# Side-chain recognition between a minibinder and an R3H domain-containing protein

The target was an R3H domain-containing protein from Dothideomycetes, possibly a single domain of it.

Target sequence: MPAVVGPHNLPAIPDEKLIEALESPRDRLFVLKLEQDFIDFIKDSRENELSLPNCNTFYRMLAHRLADYYLLGHVVDNTMTGVKITRTPYCRM

Starting minibinder: MSSGSGLSPEERERVRRLIRANQAAILKAYDVASRLLREGKRLAAELEAAGEEEAARRVRRRVREALSAIDEAMDRGIELEDELQELLR

Here is the predicted structure of the unmutated complex.
């Protein structure tokens, strides 16, 4: 029986677009706020999902990349204009 | 309107203040949109559970419309920053 290997903790290196955003005074504030929201969501099991508004193409792209970094699920939410972030068995800080 | 070389030091500082205020407004707009989305989904779900399908559809539609307006305002804020930064060059 193959054992399911636990989550791959990837705290080391965000992708290039996230790094570029962190170097911009405007974009850095957004990335850091979103990161805190993701960390809070991961830690707080009372909520099954985190909803993000679909409010800007660039910031939406950053949100998807940040979700990938934390191994979170992210899908378009067609019932509202937004993105749904969900936990996976592999999500880590 | 000349390039940034035509602005006085006082005018340049006013431009910088507006840039900072606009950046803060963009972030606040995002926070408002996030809360509106969350609360709109909750209300629509409660209405569906109560059998109020048409009311739930109206809430979803109106929330989507409001979120679209906020998205447009954020885009205009980003464009405004780009123009203001150009004045400082």
């Amino acid at each position: 029986m193959p054992a399911v290997v636990g989550p791959h903790n990837l705290p080391a290196i965000p992708d290039e677009k996230l790094i570029e955003a962190l170097e911009s005074p405007r974009d850095r504030l957004f990335v850091l706020k979103l990161e805190q929201d993701f960390i809070d969501f991961i830690k707080d099991s009372r909520e099954n999902e985190l909803s993000l508004p679909n409010c800007n193409t660039f910031y939406r792209m950053l949100a998807h990349r940040l979700a990938d970094y934390y191994l979170l699920g992210h899908v378009v939410d067609n019932t509202m204009t937004g993105v749904k972030i969900t936990r996976t068995p592999y999500c880590r800080m | 309107m000349s390039s940034g070389s035509g602005l006085s030091p006082e005018e340049r500082e006013r431009v910088r203040r507006l840039i900072r205020a606009n950046q803060a407004a963009i972030l606040k707009a995002y926070d408002v949109a996030s809360r509106l989305l969350r609360e709109g989904k909750r209300l629509a779900a409660e209405l569906e559970a109560a059998g109020e399908e048409e009311a739930a559809r109206r809430v979803r539609r109106r929330v989507r419309e409001a979120l679209s307006a906020i998205d447009e305002a954020m885009d205009r804020g980003i464009e405004l920053e780009d123009e203001l930064q150009e004045l400082l060059r």

All structures and changes in binding described here came from computation, not measurement.

## Step 1: R60W and I78Y

Together, R60W and I78Y were predicted to destabilize the complex, so the starting design remained the reference. In helix 2 of the binder, Arg60 had rested on target Met80, while Ile78 had grazed target Arg26, Asn56 and Tyr59. The variant could not be placed reliably, leaving the effect of each new ring unknown.

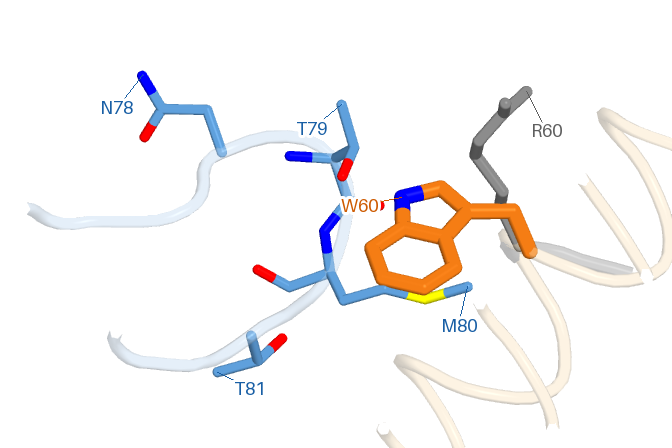
R60W near target Thr79 and Met80, overlaid on the earlier pose, with the old side chain gray, the new one orange and target residues blue. Here and below, any dashes link polar atoms that lie close in one sampled model; some don't hold up in repeat predictions, and the text doesn't count them.

## Step 2: Q23H and D71G

The calculation favored Q23H with D71G, and this variant became the reference. In binder helix 1, Gln23 had lain against target Arg26; the histidine ring reached target Pro25 as well. Gly71 gave up the aspartate's hydrogen bond to the backbone of target Asn56 and only brushed target Cys55. Broader packing, or removal of a carboxylate that was costly to desolvate, may have outweighed that loss.

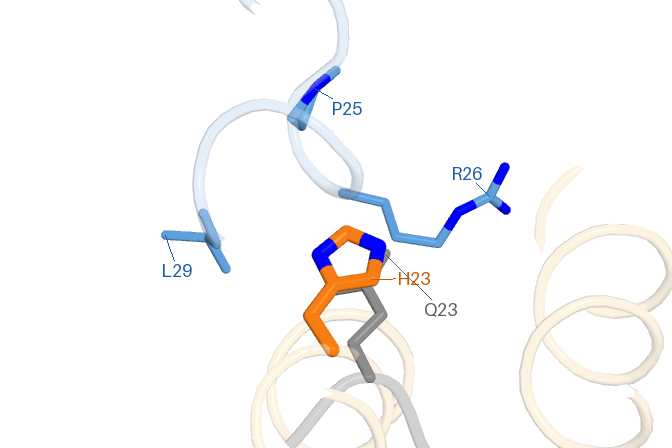
Q23H beside target Pro25, Arg26 and Leu29.

## Step 3: H23V and L67T

With H23V and L67T, computed binding went down. Val23 lost the histidine's contact with target Pro25 and scarcely reached target Arg26, suggesting it was too short. Binder residue 67 made only glancing contacts as either leucine or threonine. The reference was kept.

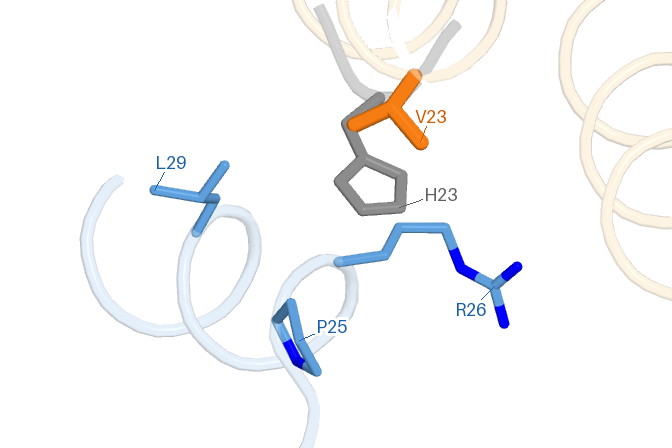
H23V beside target Pro25, Arg26 and Leu29.

## Step 4: L37A and K41R

The L37A and K41R variant underperformed in silico and was set aside. Binder Leu37 had covered target Ser51, Leu52, Pro53 and Met80, a patch alanine hardly reached. Binder Lys41 had formed salt bridges with target Glu49 and Asp77 and a hydrogen bond with target Ser51. Arginine preserved the charge but none of these bonds, so either substitution could have been costly.

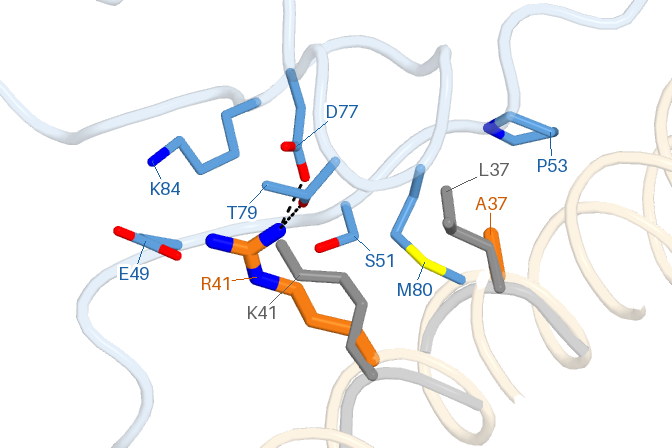
K41R and L37A with target residues including Glu49, Ser51, Pro53, Asp77 and Met80.

## Step 5: L27A and L37A

Combining L27A with L37A was predicted to diminish binding sharply, and the reference stood. Binder Leu27 had contacted Leu29, Phe30 and Lys33 on a target helix, while Leu37 lay over the target's Pro53 patch. No dependable binding mode emerged, plausibly because both ends of this hydrophobic surface had been trimmed.

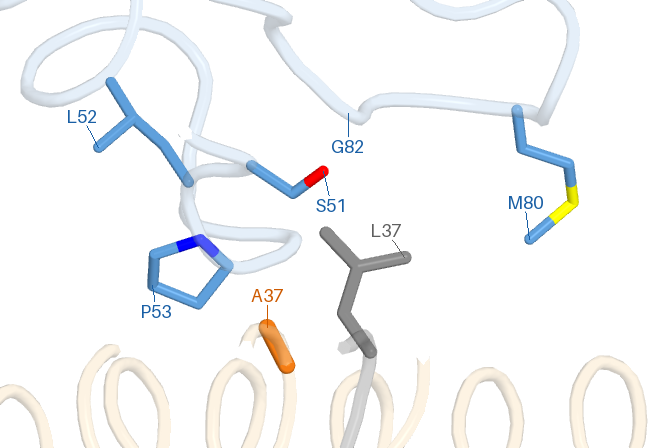
L37A facing target Ser51, Leu52, Pro53 and Met80.

## Step 6: D31N and A56I

D31N and A56I were jointly predicted to stabilize the complex and were carried forward. Neutral Asn31 lost the aspartate's salt bridge to target Lys33, and binder residue 56 had no lasting target contact in either form. Elsewhere, binder Arg60 gained target Thr79 while binder Leu27 lost target Phe30. These contacts did not explain the gain.

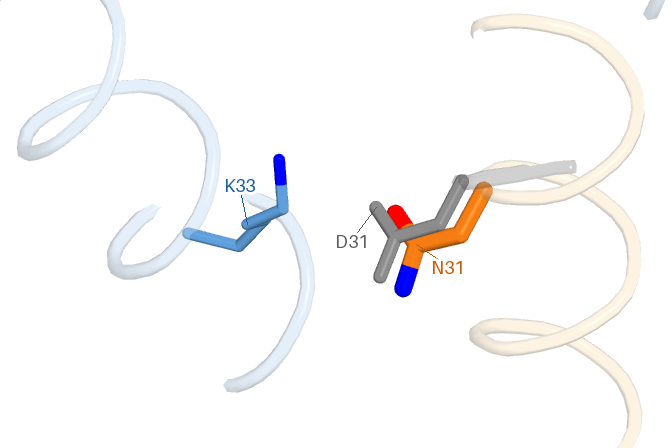
D31N opposite target Lys33.

## Step 7: Y30F, A44G and E81N

The combination of Y30F, A44G and E81N was strongly disfavored by the calculation and was dropped. Binder Tyr30 had contacted target Phe30 and Pro53, Ala44 had skimmed target Met80, and Glu81 had formed a salt bridge with target Arg26. The new pose was uncertain. Losing that charge pair and placing flexible glycine in a helix were both possible causes.

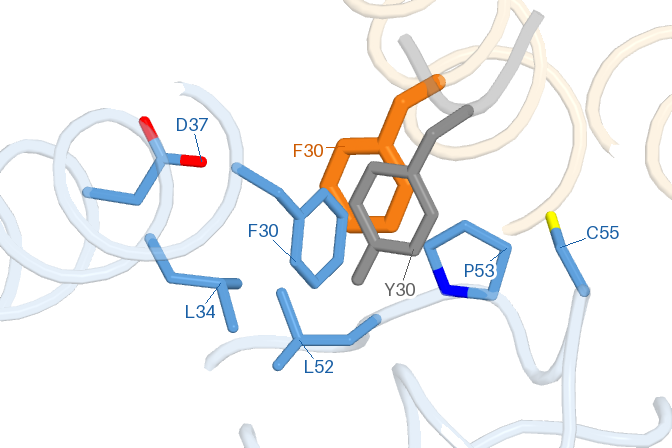
Y30F among target residues including Phe30, Leu52, Pro53 and Cys55.

## Step 8: L37E and I78V

Computed binding fell with L37E and I78V, leaving the reference unchanged. Glu37 retained target Ser51 and Pro53 but lost target Leu52 and Met80, and it brought a negative charge close to target Asp77. Val78 met target Arg26 as isoleucine had, so repulsion and poorer packing at binder position 37 seemed the likelier explanation.

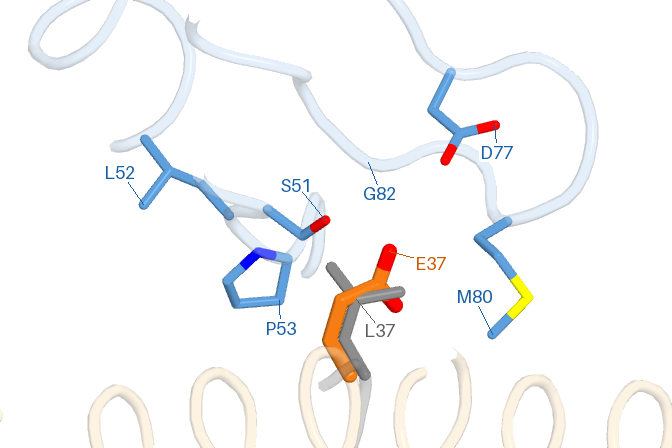
L37E near target Ser51, Pro53, Asp77 and Met80.

## Step 9: I26L, Y30I and I78F

The variant bearing I26L, Y30I and I78F outperformed the reference in silico and replaced it. Binder residue 26 shifted from target Arg26 to target Phe30. Ile30 kept that same ring while exchanging target Pro53 for Tyr59, and Phe78 added it to an existing contact with target Arg26. All three new side chains thus converged on target Phe30, probably burying it better. Binder Asn31 also gained a hydrogen bond to target Lys33.

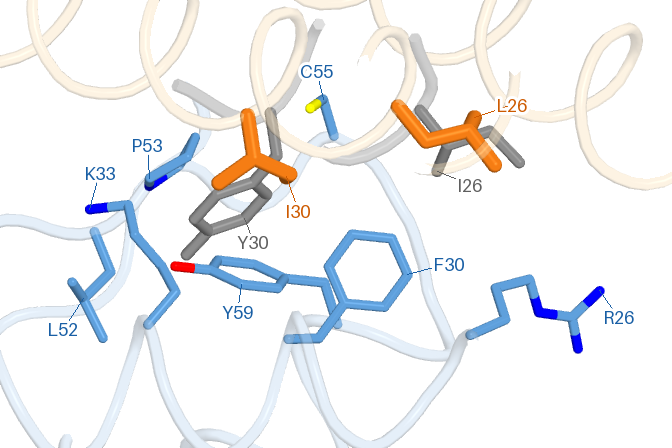
Y30I and I26L with target residues including Arg26, Phe30, Pro53 and Tyr59.

## Step 10: R64Y and M74R

R64Y with M74R was predicted to destabilize the complex severely and was not retained. Binder Arg64 had lain along target Thr79 and Met80, hydrogen-bonding to the Thr79 backbone, while binder Met74 had contacted target Phe30 and Asn56. No trustworthy pose was found. Tyrosine may have failed to replace the backbone bond, and arginine may have intruded a charge beside the target's ring.

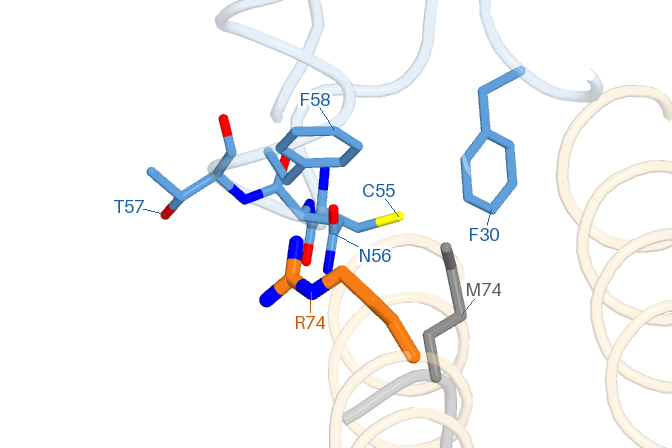
M74R near target Phe30, Cys55 and Asn56, overlaid on the earlier pose.

## Step 11: R60E, D75E and E81D

R60E, D75E and E81D were together predicted to boost binding, giving a new reference. The longer Glu75 turned a marginal contact with target Asn56 into a hydrogen bond, a possible source of the gain. Glu60 still rested on target Thr79 and Met80 despite its reversed charge, and Asp81 kept the salt bridge to target Arg26. Binder Lys41 lost its hydrogen bond to target Ser51.

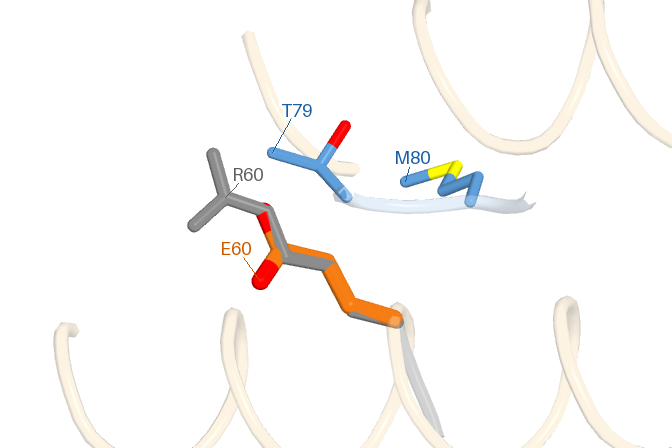
R60E beside target Thr79 and Met80.

## Step 12: H23Q and E60R

The calculation disfavored the reversions H23Q and E60R, so neither was kept. Gln23 touched target Leu29 as well as the histidine's partner, target Arg26, and Arg60 met the same loop residues as glutamate. Contacts elsewhere were both gained and lost, offering no clear explanation.

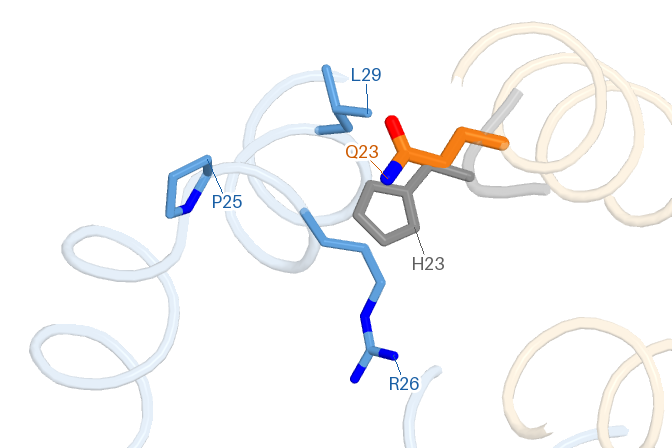
H23Q beside target Pro25, Arg26 and Leu29.

## Step 13: E39R and R76E

Computed binding went up with E39R and R76E, and both entered the reference. Neither binder position held a steady target contact before or after, although binder Lys41 regained contact with target Met80. The effect was presumably indirect, perhaps through helix stability or longer-range electrostatics.

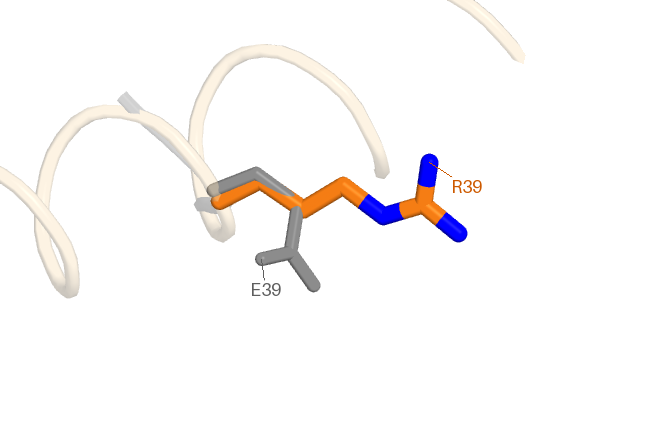
E39R, with no target residue near enough to be drawn.

## Step 14: L67D and F78D

Introducing L67D and F78D lowered computed binding steeply, and the reference stayed. Binder Leu67 had contacted target Cys55 and Thr81, and Phe78 target Arg26 and Phe30. Asp67 instead hydrogen-bonded to the backbone of target Asn54, while Asp78 paired with target Arg26. The binder shifted, breaking its Lys41 salt bridge to target Asp77 and its Arg64 bond to target Thr79. The new polar bonds apparently could not repay these losses.

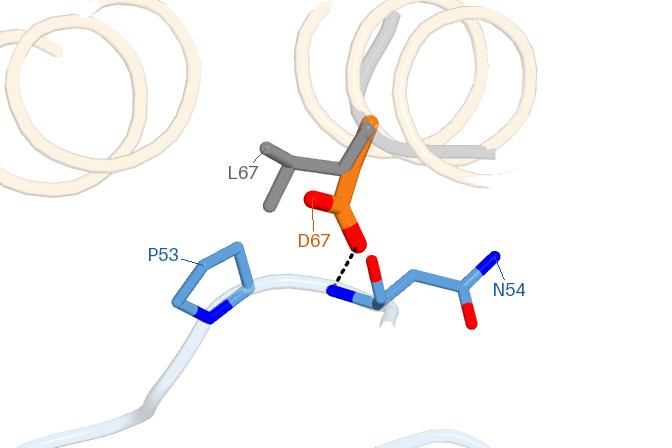
L67D near target Pro53 and Asn54, with the old binder overlaid on the new pose.

## Step 15: H23Q, N31D and L37D

The variant with H23Q, N31D and L37D underperformed badly in silico and was discarded. Gln23 traded target Pro25 for Leu29. Asp31 lost the asparagine's hydrogen bond to target Lys33 without restoring a salt bridge. Asp37 hydrogen-bonded to target Ser51 but abandoned target Leu52 and Met80, again suggesting that this patch suited a hydrocarbon side chain.

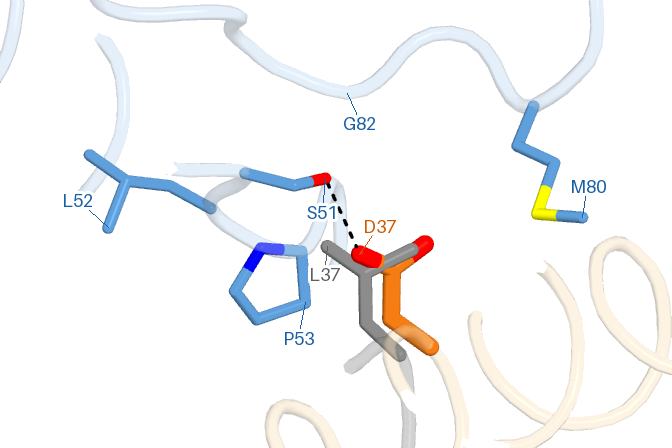
L37D facing target Ser51, Leu52, Pro53 and Met80.

## Step 16: R38Q, R42M and F78Q

R38Q, R42M and F78Q were collectively predicted to diminish binding greatly, and none was adopted. Binder Arg38 had only grazed target Leu50 and Ser51, and Arg42 had no stable target partner. The variant's pose was unresolved, but removing the Phe78 ring from target Arg26 and Phe30 seemed the most direct liability.

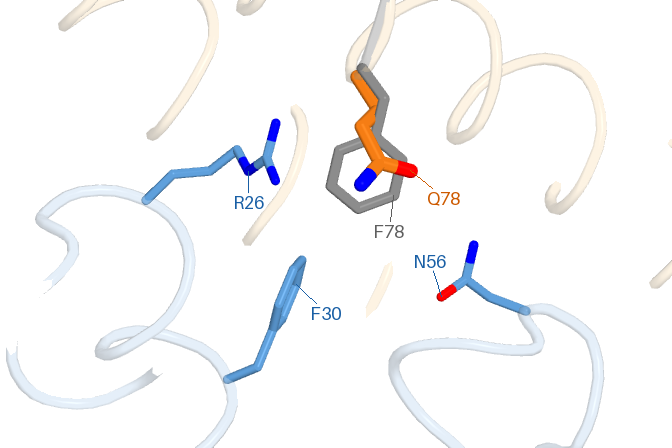
F78Q near target Arg26, Phe30 and Asn56, overlaid on the earlier pose.

## Step 17: R64E and G71D

The calculation heavily disfavored R64E with G71D, and the reference held. Glu64 hydrogen-bonded to the backbone of target Met80 but lost the arginine's bond and packing with target Thr79. Asp71 pressed on target Cys55 without recovering its original bond to target Asn56. An unpaired carboxylate there, or the weaker grip on the loop, could have accounted for the drop.

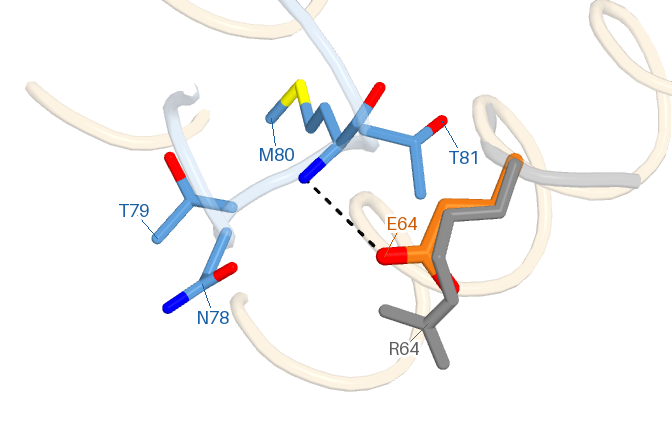
R64E beside target Asn78, Thr79, Met80 and Thr81.

## Step 18: I30A, V63A and D82E

I30A, V63A and D82E together reduced computed binding and were not carried forward. Ala30 still met target Phe30 and Lys33 but no longer reached target Pro53 and Tyr59, probably leaving a gap. Binder residue 63 kept its contact with target Met80, and residue 82 stayed at the fringe of target Arg26.

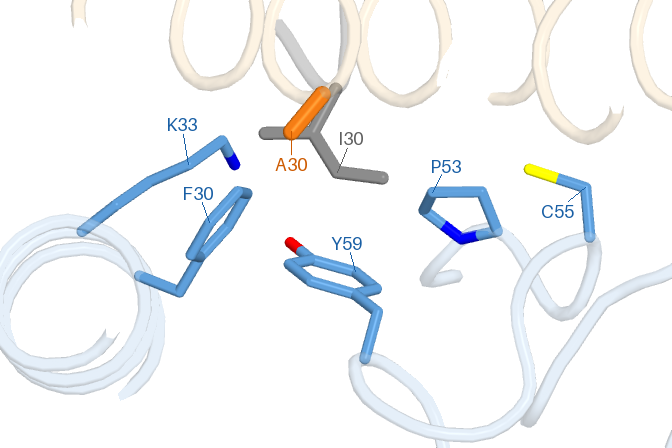
I30A among target Phe30, Lys33, Pro53, Cys55 and Tyr59.

## Step 19: L27I and V63F

The pair L27I and V63F was predicted to destabilize the complex, so the reference was retained. Ile27 contacted target Leu29 and Phe30 in place of Lys33, while Phe63 met target Met80 as valine had. The contacts gave no clear cause, though altered branching or added bulk may have fitted less well.

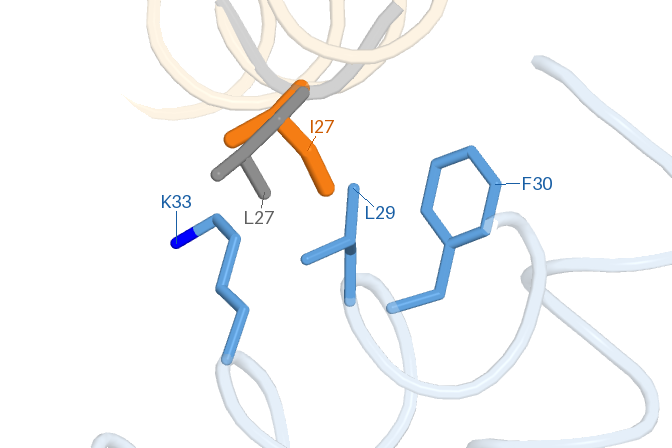
L27I beside target Leu29, Phe30 and Lys33.

## The resulting design

The best design was the reference from step 13, combining the substitutions of steps 2, 6, 9, 11 and 13. It far outperformed the starting design in silico, and its interface was predicted with confidence.

Final minibinder: MSSGSGLSPEERERVRRLIRANHAALLKAINVASRLLRRGKRLAAELEAAGEEEAIRRVERRVREALSAIGEAMEEGFELDDELQELLR

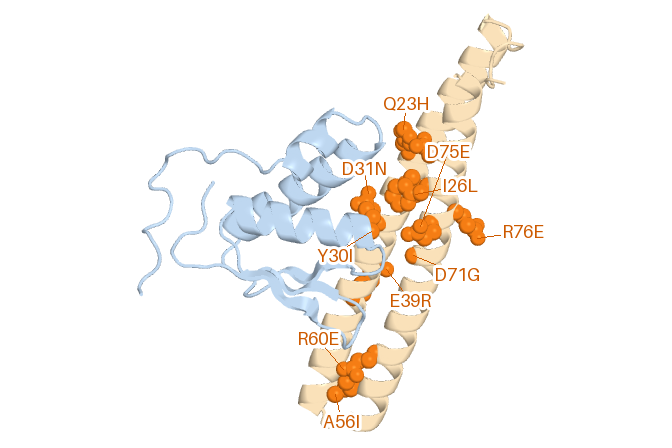
The final complex, with the target pale blue, the binder pale orange and side chains that differ from the start as orange spheres.

## What the predictions favored

Because substitutions were always tested in groups, preferences at single positions remained inferences. The predictions favored two hydrophobic clusters. Binder Leu26, Ile30, Met74 and Phe78 surrounded target Phe30, with Leu27 nearby on target Lys33. Binder Leu37 covered target Ser51 to Pro53 and shared target Met80 with Val63, while binder Leu67 met target Cys55 and Thr81.

Around these clusters, the favored binder had Lys41 opposite target Asp77, Arg64 reaching the backbone of target Thr79, and an acidic residue 81 against target Arg26. Its His23 lay on target Pro25 and Arg26, Asn31 and Glu75 hydrogen-bonded to target Lys33 and Asn56 respectively, Glu60 rested on the target's Thr79–Met80 loop, and position 71 was glycine.

The calculations argued against shrinking binder residues 23, 27, 30 or 37, placing acids at 37, 64, 67 or 78, or putting large rings at 60, 63 or 64. New polar bonds did not rescue variants that sacrificed hydrophobic packing.